# Side-chain changes in an antibody Fv against a ParB C-terminal domain-containing protein

The target was Centromere-binding protein ParB C-terminal domain-containing protein.

Target sequence, possibly a single domain: MSNHISRRDDVNPRDGEREHGDVTFADPTNKKYPIDSEEHVRAAWSYINKQANADKYDADEVETIKGRIKRAANKYDIEISDDH

Starting Fv, numbered sequentially along each chain: VH: QVQLVQSGAEVKKPGASVKVSCKASGYPFTVGSINWVRQAPGQGLEWMGEIILLSGKTYYDEKFQGRVTMTRDTSISTAYMELSRLRSDDTAVYYCARYVKADGTLKLYWGQGTTVTVSS VL: DIQMTQSPSFLSASVGDRVTITCRASQSVRIFLAWYQQKPEKAPKRLIYKASNLDSGVPSRFSGSGSGTEFTLTISSLQPEDFATYYCQQLDEDPSTFGQGTKLEIK

Computed backbone of the complex, before any changes:
């Protein structure tokens, strides 16, 4: 409930499935930000920290996405930077 | 380059089944999805369903109500659409169409079509 | 199911004309609409995706616009190879649905 991400008007979730398959996403509602590998976790972190991409979400949704990426990074034992 | 080659024309009796194949080449097979679209003679296009190639997950138009099955065999890079309990109004050209992520966008490629004729 | 209604169903035009085809959805499909061209005995060819994006290799005389329930395909200067049947398709909700088609032929 508190971690819900609203459906975006500019994304069809089926495209995420077409592109990435049935994998874990940091935004599962829209099938955006796959976090199923180290490479994808690093890319997802880079992407959500770009303002144009973050602007597609409310502030609490961005924090949810970032949290999910950080948890996946810990799972894969990789370091991601909080720098700005 | 991405190519889809479908199996040949079929003539069937009412009550039979047909299985149309769609062999993909030119891009790793498990990338993207395949849609099946049919077109009755002189009529418009009708979406039947989609299979996600990596997972095998399927989406069907419910109007076919358990008569359609979409599968794929990754070992031979081939997708299948099987339609059972055929009726004369299933006479159509059946197309497979593939979404492939390339150059940052989902490209769409079509097979040549397979004519299925259902008659007594 | 979302019903897609094209208008007109049949259109006669001359080379060089500006042609407009409209597609109306029974409920909002947001921007998830594609346009297709189909010639006799050929597979369809996608022209436009996400309402307004020109597919690769499609001539710039084709353009798409609209969102929600009303969409337009425009051919700015009709060429001989443009005589075909045109379909819209909504991709926002399963089952994906096509318009009934618009047959464009030479006057």
């Amino acid at each position: 409930m508190s971690n819900h991400i609203s459906r975006r008007d500019d994304v069809n979730p089926r495209d995420g499935e077409r592109e990435h398959g049935d994998v874990t996403f940091a935004d599962p509602t829209n099938k955006k930000y796959p976090i199923d590998s180290e490479e994808h976790v690093r890319a997802a972190w880079s992407y959500i920290n770009k303002q144009a991409n973050a602007d597609k979400y409310d502030a609490d949704e961005v924090e949810t996405i970032k949290g999910r990426i950080k948890r996946a990074a810990n799972k894969y034992d990789i370091e991601i930077s909080d720098d700005h | 380059q991405v190519q889809l080659v479908q199996s040949g024309a079929e003539v069937k009796k009412p009550g039979a089944s047909v299985k149309v194949s769609c062999k993909a080449s030119g891009y790793p097979f498990t990338v993207g999805s395949i849609n099946w679209v049919r077109q009755a003679p002189g009529q418009g296009l009708e979406w039947m369903g989609e299979i996600i190639l990596l997972s095998g997950k399927t989406y069907y138009d419910e109007k076919f109500q358990g008569r359609v099955t979409m599968t794929r065999d990754t070992s031979i890079s081939t997708a299948y659409m099987e339609l059972s309990r055929l009726r004369s109004d299933d006479t159509a050209v059946y197309y497979c169409a593939r979404y492939v992520k390339a150059d940052g966008t989902l490209k769409l490629y079509w097979g040549q079509g397979t004519t299925v004729t259902v008659s007594s | 199911d979302i019903q897609m209604t094209q208008s007109p169903s049949f259109l006669s035009a001359s080379v060089g004309d500006r042609v407009t085809i409209t597609c109306r959805a029974s409920q909002s499909v947001r921007i998830f609409l594609a346009w297709y061209q189909q010639k006799p005995e050929k597979a369809p060819k996608r022209l436009i995706y996400k309402a307004s994006n020109l597919d690769s290799g499609v001539p710039s005389r084709f353009s798409g616009s609209g969102s929600g329930t009303e969409f337009t395909l425009t051919i700015s200067s009709l060429q001989p190879e443009d005589f075909a049947t045109y379909y819209c398709q909504q991709l926002d909700e399963d089952p994906s649905t096509f318009g009934q088609g618009t047959k464009l032929e030479i006057k």

All structures and outcomes described here were predicted by computation, and none was measured.

## 1. VH G32E with VL F32Y

VH G32, in CDR-H1, made a main-chain hydrogen bond to the backbone of target R18, while VL F32, in CDR-L1, lay against the target loop from D9 to N12. With glutamate and tyrosine in their respective places, the design was predicted to bind far worse than the start, and both changes were dropped. No reliable pose emerged. Either larger residue might have crowded the interface, but their effects could not be separated.

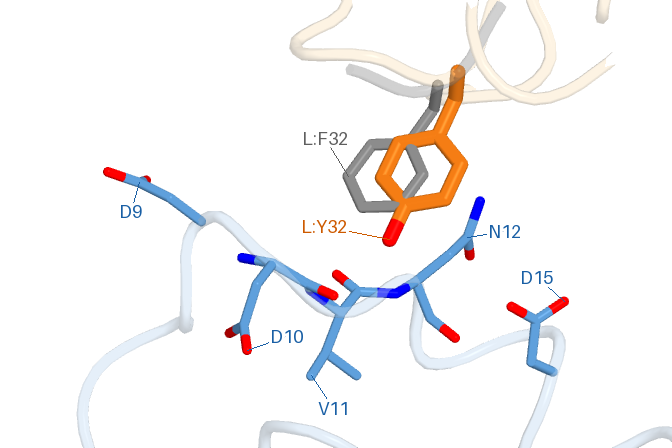
VL F32Y is shown with the old side chain in gray, the new in orange, and target D9, D10, V11, N12 and D15 in blue. In every panel, a dashed line is a polar contact in that particular model; the text goes by what most predictions agree on, which may be fewer bonds.

## 2. VL R30L

The arginine at VL 30, in CDR-L1, formed a salt bridge with target D9, hydrogen-bonded to the backbone of target R8, and rested against both D9 and the positively charged target R7. Leucine here was predicted to bind better, and this became the best design so far. It retained only the packing against target D9. Relief of repulsion from R7 probably outweighed the lost polar bonds, a reminder to judge a salt bridge together with its neighbouring charges.

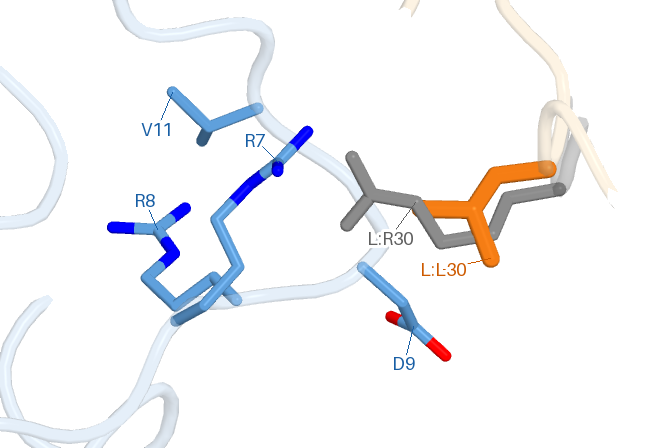
VL R30L is shown beside target R7, R8, D9 and V11.

## 3. VH G32V

Valine replaced the CDR-H1 glycine whose backbone bonded to that of target R18. The design was predicted to bind worse, so glycine stayed. Valine touched R18, but the main-chain bond disappeared, as did the packing of VH E50 on target R14, VH L54 on target G21 and VH L106 on target R18. Such scattered losses suggested that the branched side chain held the target helix out of position.

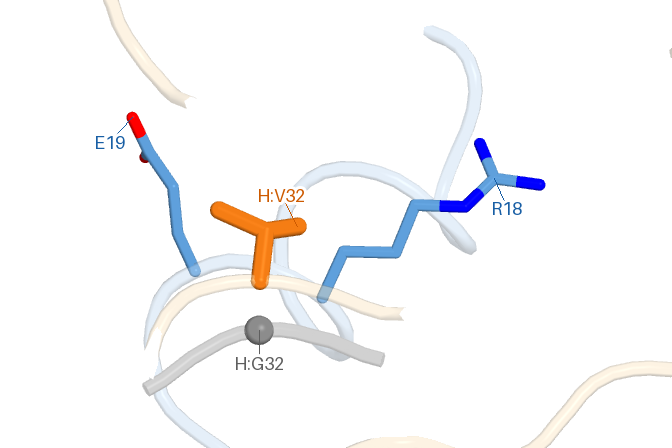
VH G32V is shown with target R18 and E19.

## 4. VH I52N

VH I52, in CDR-H2, packed against E17 on the target helix. Changing it to asparagine, similar in size but polar, gave far worse predicted binding and was not kept. The asparagine hydrogen-bonded to the backbone of target E17, while VH L54 lost contact with target G21. An amide must shed water to enter an interface, and its new bond apparently did not repay the loss of nonpolar packing.

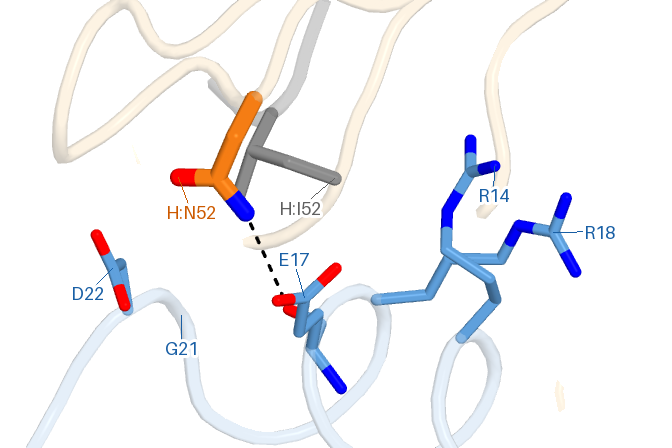
VH I52N is shown among target R14, E17, R18, G21 and D22.

## 5. VL L91A with VL D92W

In CDR-L3, the backbone of VL L91 hydrogen-bonded to target N12, and VL D92 formed a salt bridge with target R7. Substituting alanine and tryptophan left predicted binding about the same, and neither was carried forward. Alanine preserved the backbone bond, tryptophan lay against R7, and VH L106 lost a contact with target E19. Aromatic packing may have stood in for the salt bridge, although the two changes could also have offset each other.

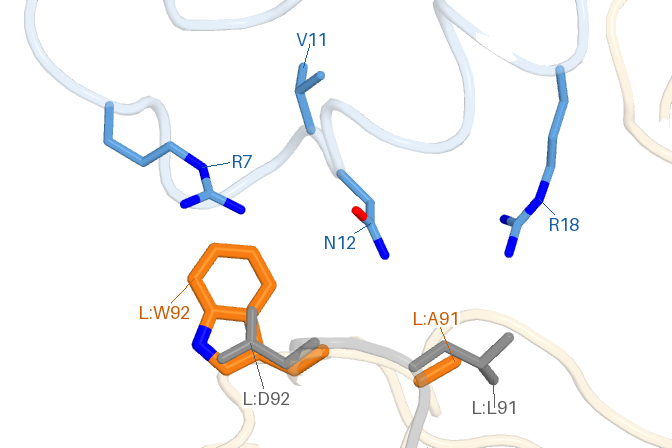
VL L91A and VL D92W are shown with target R7, V11, N12 and R18.

## 6. VH Y99W

The CDR-H3 tyrosine at VH 99, which rested against target R18, was enlarged to tryptophan. This design was predicted to bind about as well as the best design so far, and tyrosine was retained. Tryptophan also packed against R18, though VH L106 again parted from target E19. Both rings offer a flat face to an arginine, and the larger one seemed to add nothing.

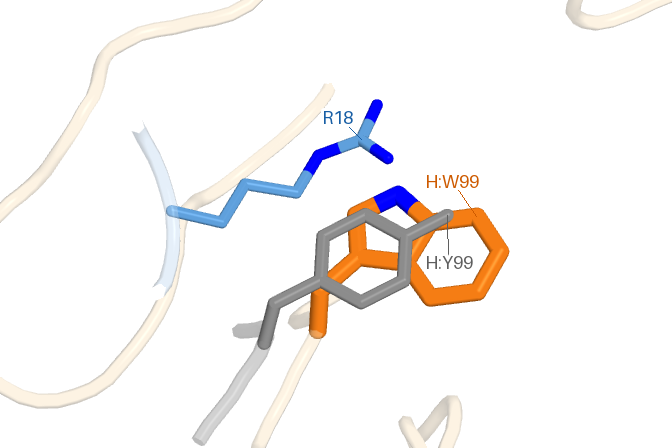
VH Y99W is shown next to target R18.

## 7. VH I52T

Threonine, branched like isoleucine but smaller and more polar, replaced VH I52 where it met target E17. Predicted binding was far worse, and isoleucine stayed. Threonine contacted target D22 instead, and VH S55 gained a hydrogen bond to that residue. The backbone bond to target R18 moved from VH G32 to VH S33, while VH E50 and VH L54 lost their packing on target R14 and G21, respectively. The helix appeared to have slipped, suggesting that isoleucine helped to seat it.

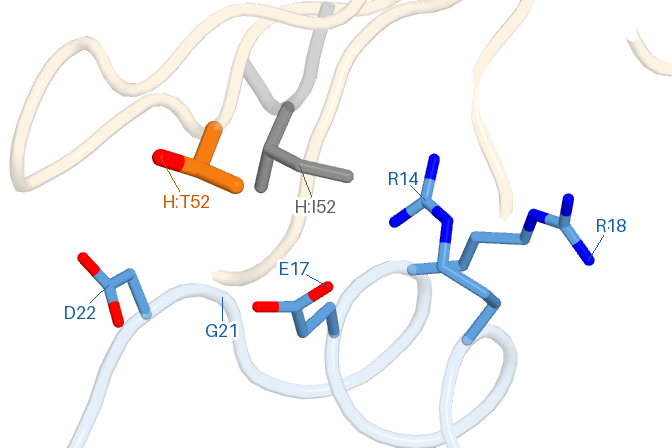
VH I52T is shown with target R14, E17, R18, G21 and D22.

## 8. VL D94W

VL D94, in CDR-L3, formed a salt bridge with target R14. With tryptophan there, the design was predicted to bind worse and was set aside. The ring packed against R14, but VH E50 and VH Y59 stopped doing so. VH L106 also lost target E19, while VH S33 gained contact with target R18. The likely cost was the missing charge pair, perhaps compounded by disturbed packing around the arginine.

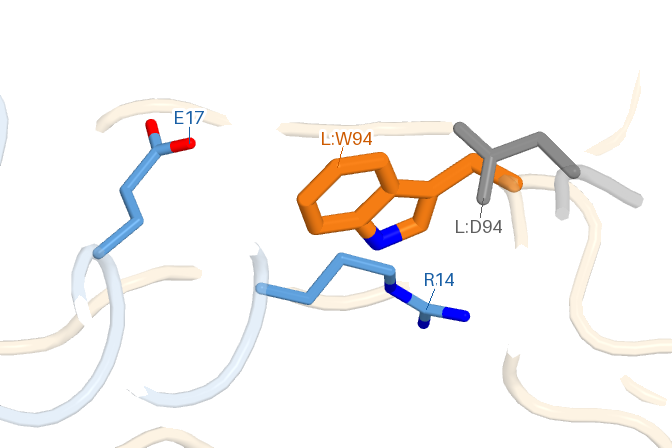
VL D94W is shown beside target R14 and E17.

## 9. VH S55D

The CDR-H2 serine at VH 55 only grazed target D22. An aspartate in its place was predicted to bind worse, so serine remained. The aspartate hydrogen-bonded to the backbone of D22, and VH L106 lost its contact with target E19. Bringing two acidic residues together may have cancelled any benefit from the new bond.

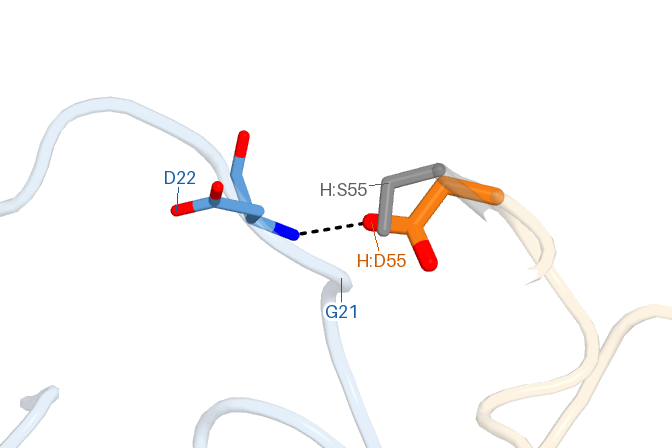
VH S55D is shown with target G21 and D22.

## 10. VH K101P

VH K101, in CDR-H3, both packed against target E19 and formed a salt bridge with it. The proline variant was predicted to bind better, and the change joined VL R30L in the best design so far. Proline kept the packing and gave up the salt bridge, so the contacts alone did not explain the gain. Its ring restricts the backbone and may have steadied the loop in a suitable shape.

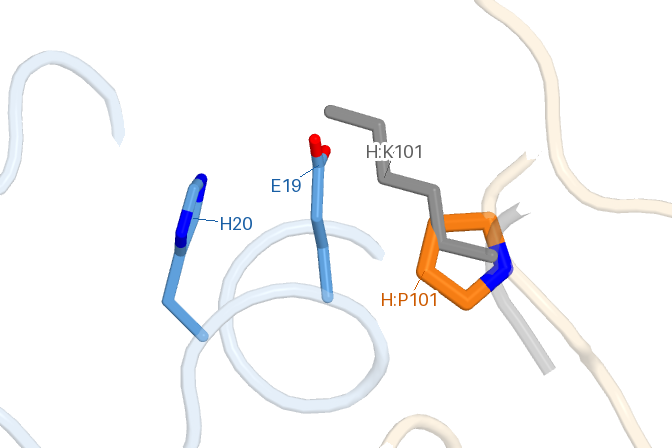
VH K101P is shown near target E19 and H20.

## 11. VH V31K

Lysine replaced VH V31, a CDR-H1 residue with no consistent target contact. Predicted binding was essentially unchanged, and valine was kept. The lysine found no steady partner either, so its charge was probably too far from the target to matter.

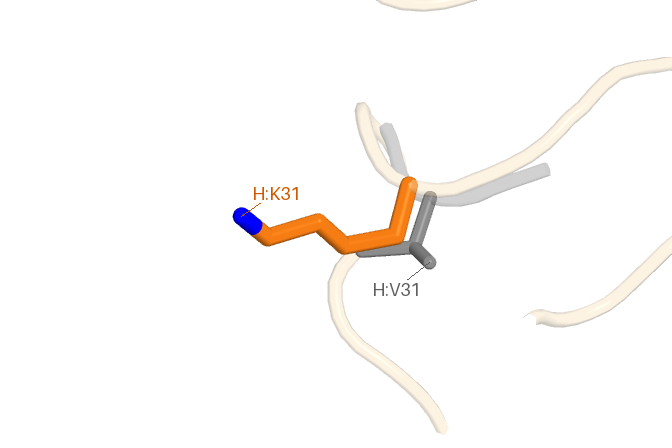
VH V31K is shown with no target residue close enough to draw.

## 12. VH I52E

This design put glutamate in place of the isoleucine lying against target E17. It was predicted to bind far worse and went no further. The complex could not be modelled with confidence, leaving no contacts to interpret. Repulsion from E17 was plausible, but neutral asparagine and threonine had also fared badly, making loss of the hydrophobic side chain the simplest shared explanation.

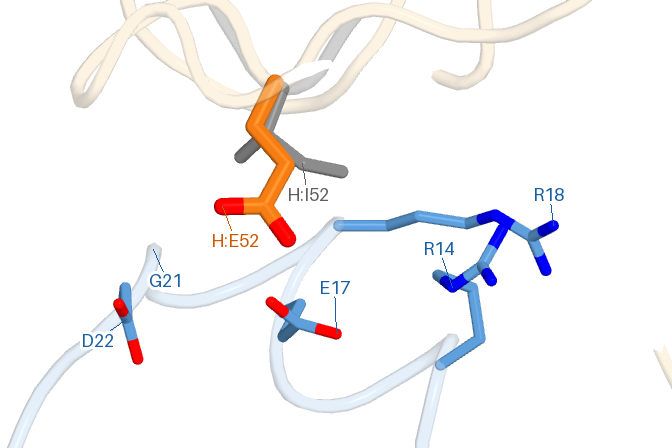
VH I52E is laid onto the earlier design's pose, with target R14, E17, R18, G21 and D22.

## 13. VH E50S with VH K57R

In CDR-H2, VH E50 formed salt bridges with target R14 and R18, and VH K57 paired with target E17. Changing them to serine and arginine, respectively, made predicted binding far worse, and both originals stayed. There was no trustworthy pose to inspect. Removing the acid seemed the likelier cause, since arginine preserves lysine's charge, but neither change was tested alone.

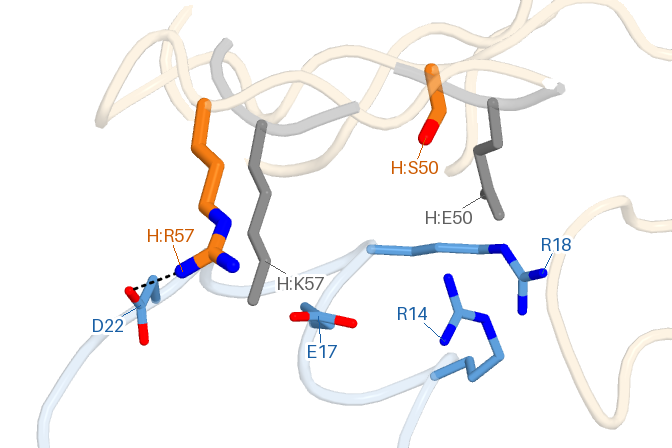
VH E50S and VH K57R are shown with target R14, E17, R18 and D22.

## 14. VH S55D

The serine that brushed target D22 was again changed to aspartate, now with VH P101 present. This time the design was predicted to bind about the same as the best design so far, which kept its serine. The aspartate again bonded to the backbone of D22, with the two negative charges close together. The contacts did not explain the milder outcome, but aspartate offered no advantage in either background.

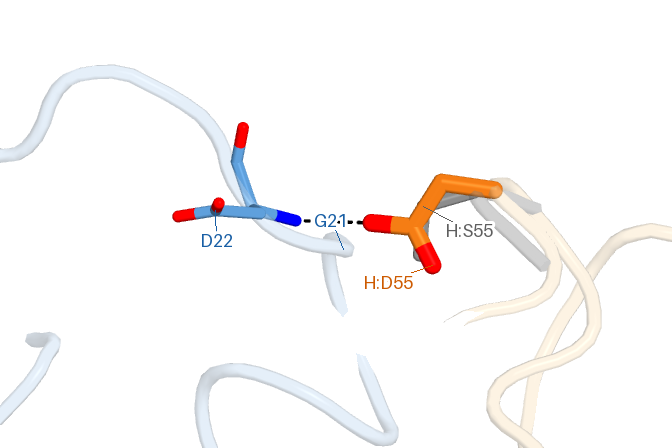
VH S55D is shown beside target G21 and D22.

## 15. VL D94Q

Neutral glutamine replaced the CDR-L3 aspartate that paired with target R14. The result was far worse predicted binding, and aspartate was retained. Glutamine made only glancing contact with R14. Both replacements at this position pointed to a need for negative charge, and tryptophan may have recovered part of the loss through packing that glutamine did not supply.

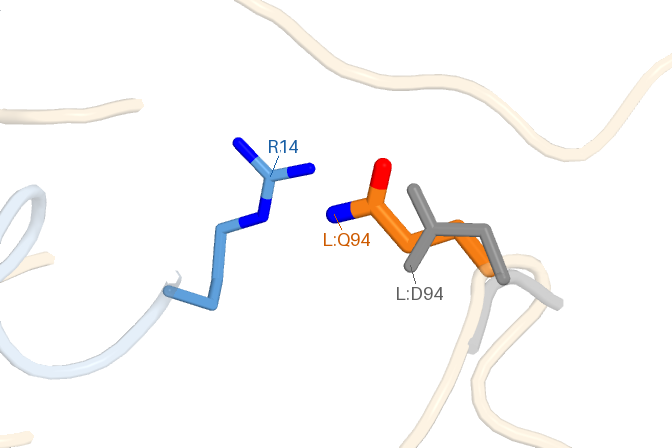
VL D94Q is shown next to target R14.

## 16. VH L54Q with VH L106N

VH L54, in CDR-H2, lay against target G21, and VH L106, in CDR-H3, against target D15 and R18. With glutamine and asparagine in their respective places, the design was predicted to bind better, and both changes were kept. Glutamine maintained the G21 contact and added a hydrogen bond to the backbone of target D22. Asparagine traded leucine's packing for a hydrogen bond to D15, and VH S33 gained contact with R18. Neutral amides plausibly suited these acidic patches better than leucines, though neither change could be credited separately.

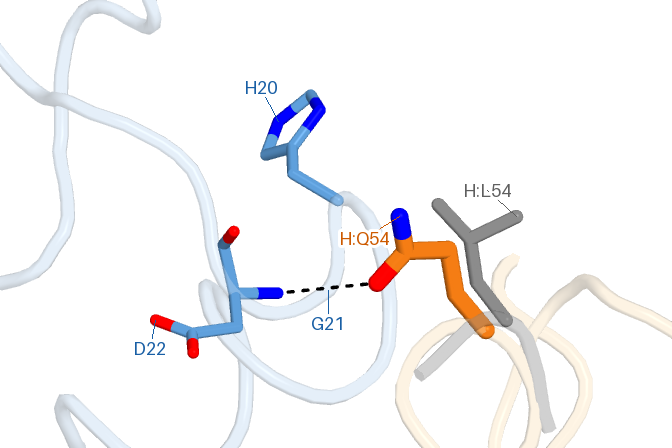
VH L54Q is shown with target H20, G21 and D22.

## The final design and what the predictions favored

The best design overall combined VL R30L with VH L54Q, K101P and L106N. It was predicted to bind far better than the start, with a confidently modelled interface.

Final sequence: VH: QVQLVQSGAEVKKPGASVKVSCKASGYPFTVGSINWVRQAPGQGLEWMGEIILQSGKTYYDEKFQGRVTMTRDTSISTAYMELSRLRSDDTAVYYCARYVPADGTNKLYWGQGTTVTVSS VL: DIQMTQSPSFLSASVGDRVTITCRASQSVLIFLAWYQQKPEKAPKRLIYKASNLDSGVPSRFSGSGSGTEFTLTISSLQPEDFATYYCQQLDEDPSTFGQGTKLEIK

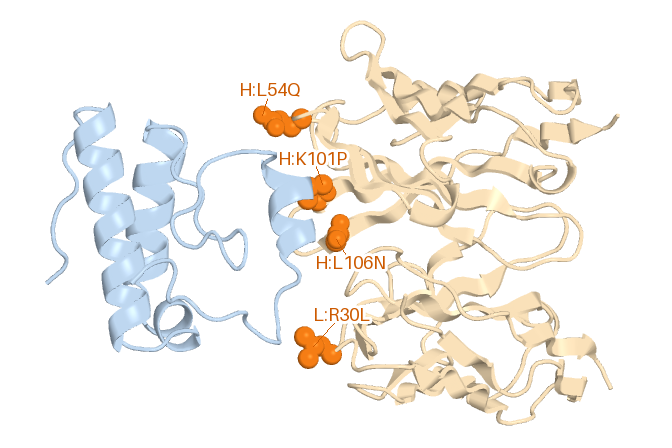
The whole final complex is shown with the target in pale blue, the binder in pale orange, and side chains that differ from the start as orange spheres.

The modelled interface centred on the charged target helix around R14, E17 and R18. The predictions favored acids facing those arginines, clearly at VL 94 and probably at VH 50. They also favored hydrophobic isoleucine at VH 52 and glycine at VH 32, where the two backbones met. Either tyrosine or tryptophan at VH 99 served against target R18. VH K57 and VH Y59 engaged target E17, although their individual contributions were not tested.

Along the target loop from R7 to N12, leucine was preferred to arginine at VL 30, while VL F32 supplied packing, VL L91 a backbone bond and VL D92 an apparently replaceable salt bridge. Proline was favored at VH 101, as were neutral amides, taken together, at VH 54 and VH 106.

The predictions argued against polar residues at VH 52, added bulk at VH 32, loss of the acid at VL 94 and a positive charge beside target R7. They gave no support to an acid beside target D22. In general, they favored a new hydrogen bond only when it came without nearby like charges and preserved the packing of VH I52 against the helix.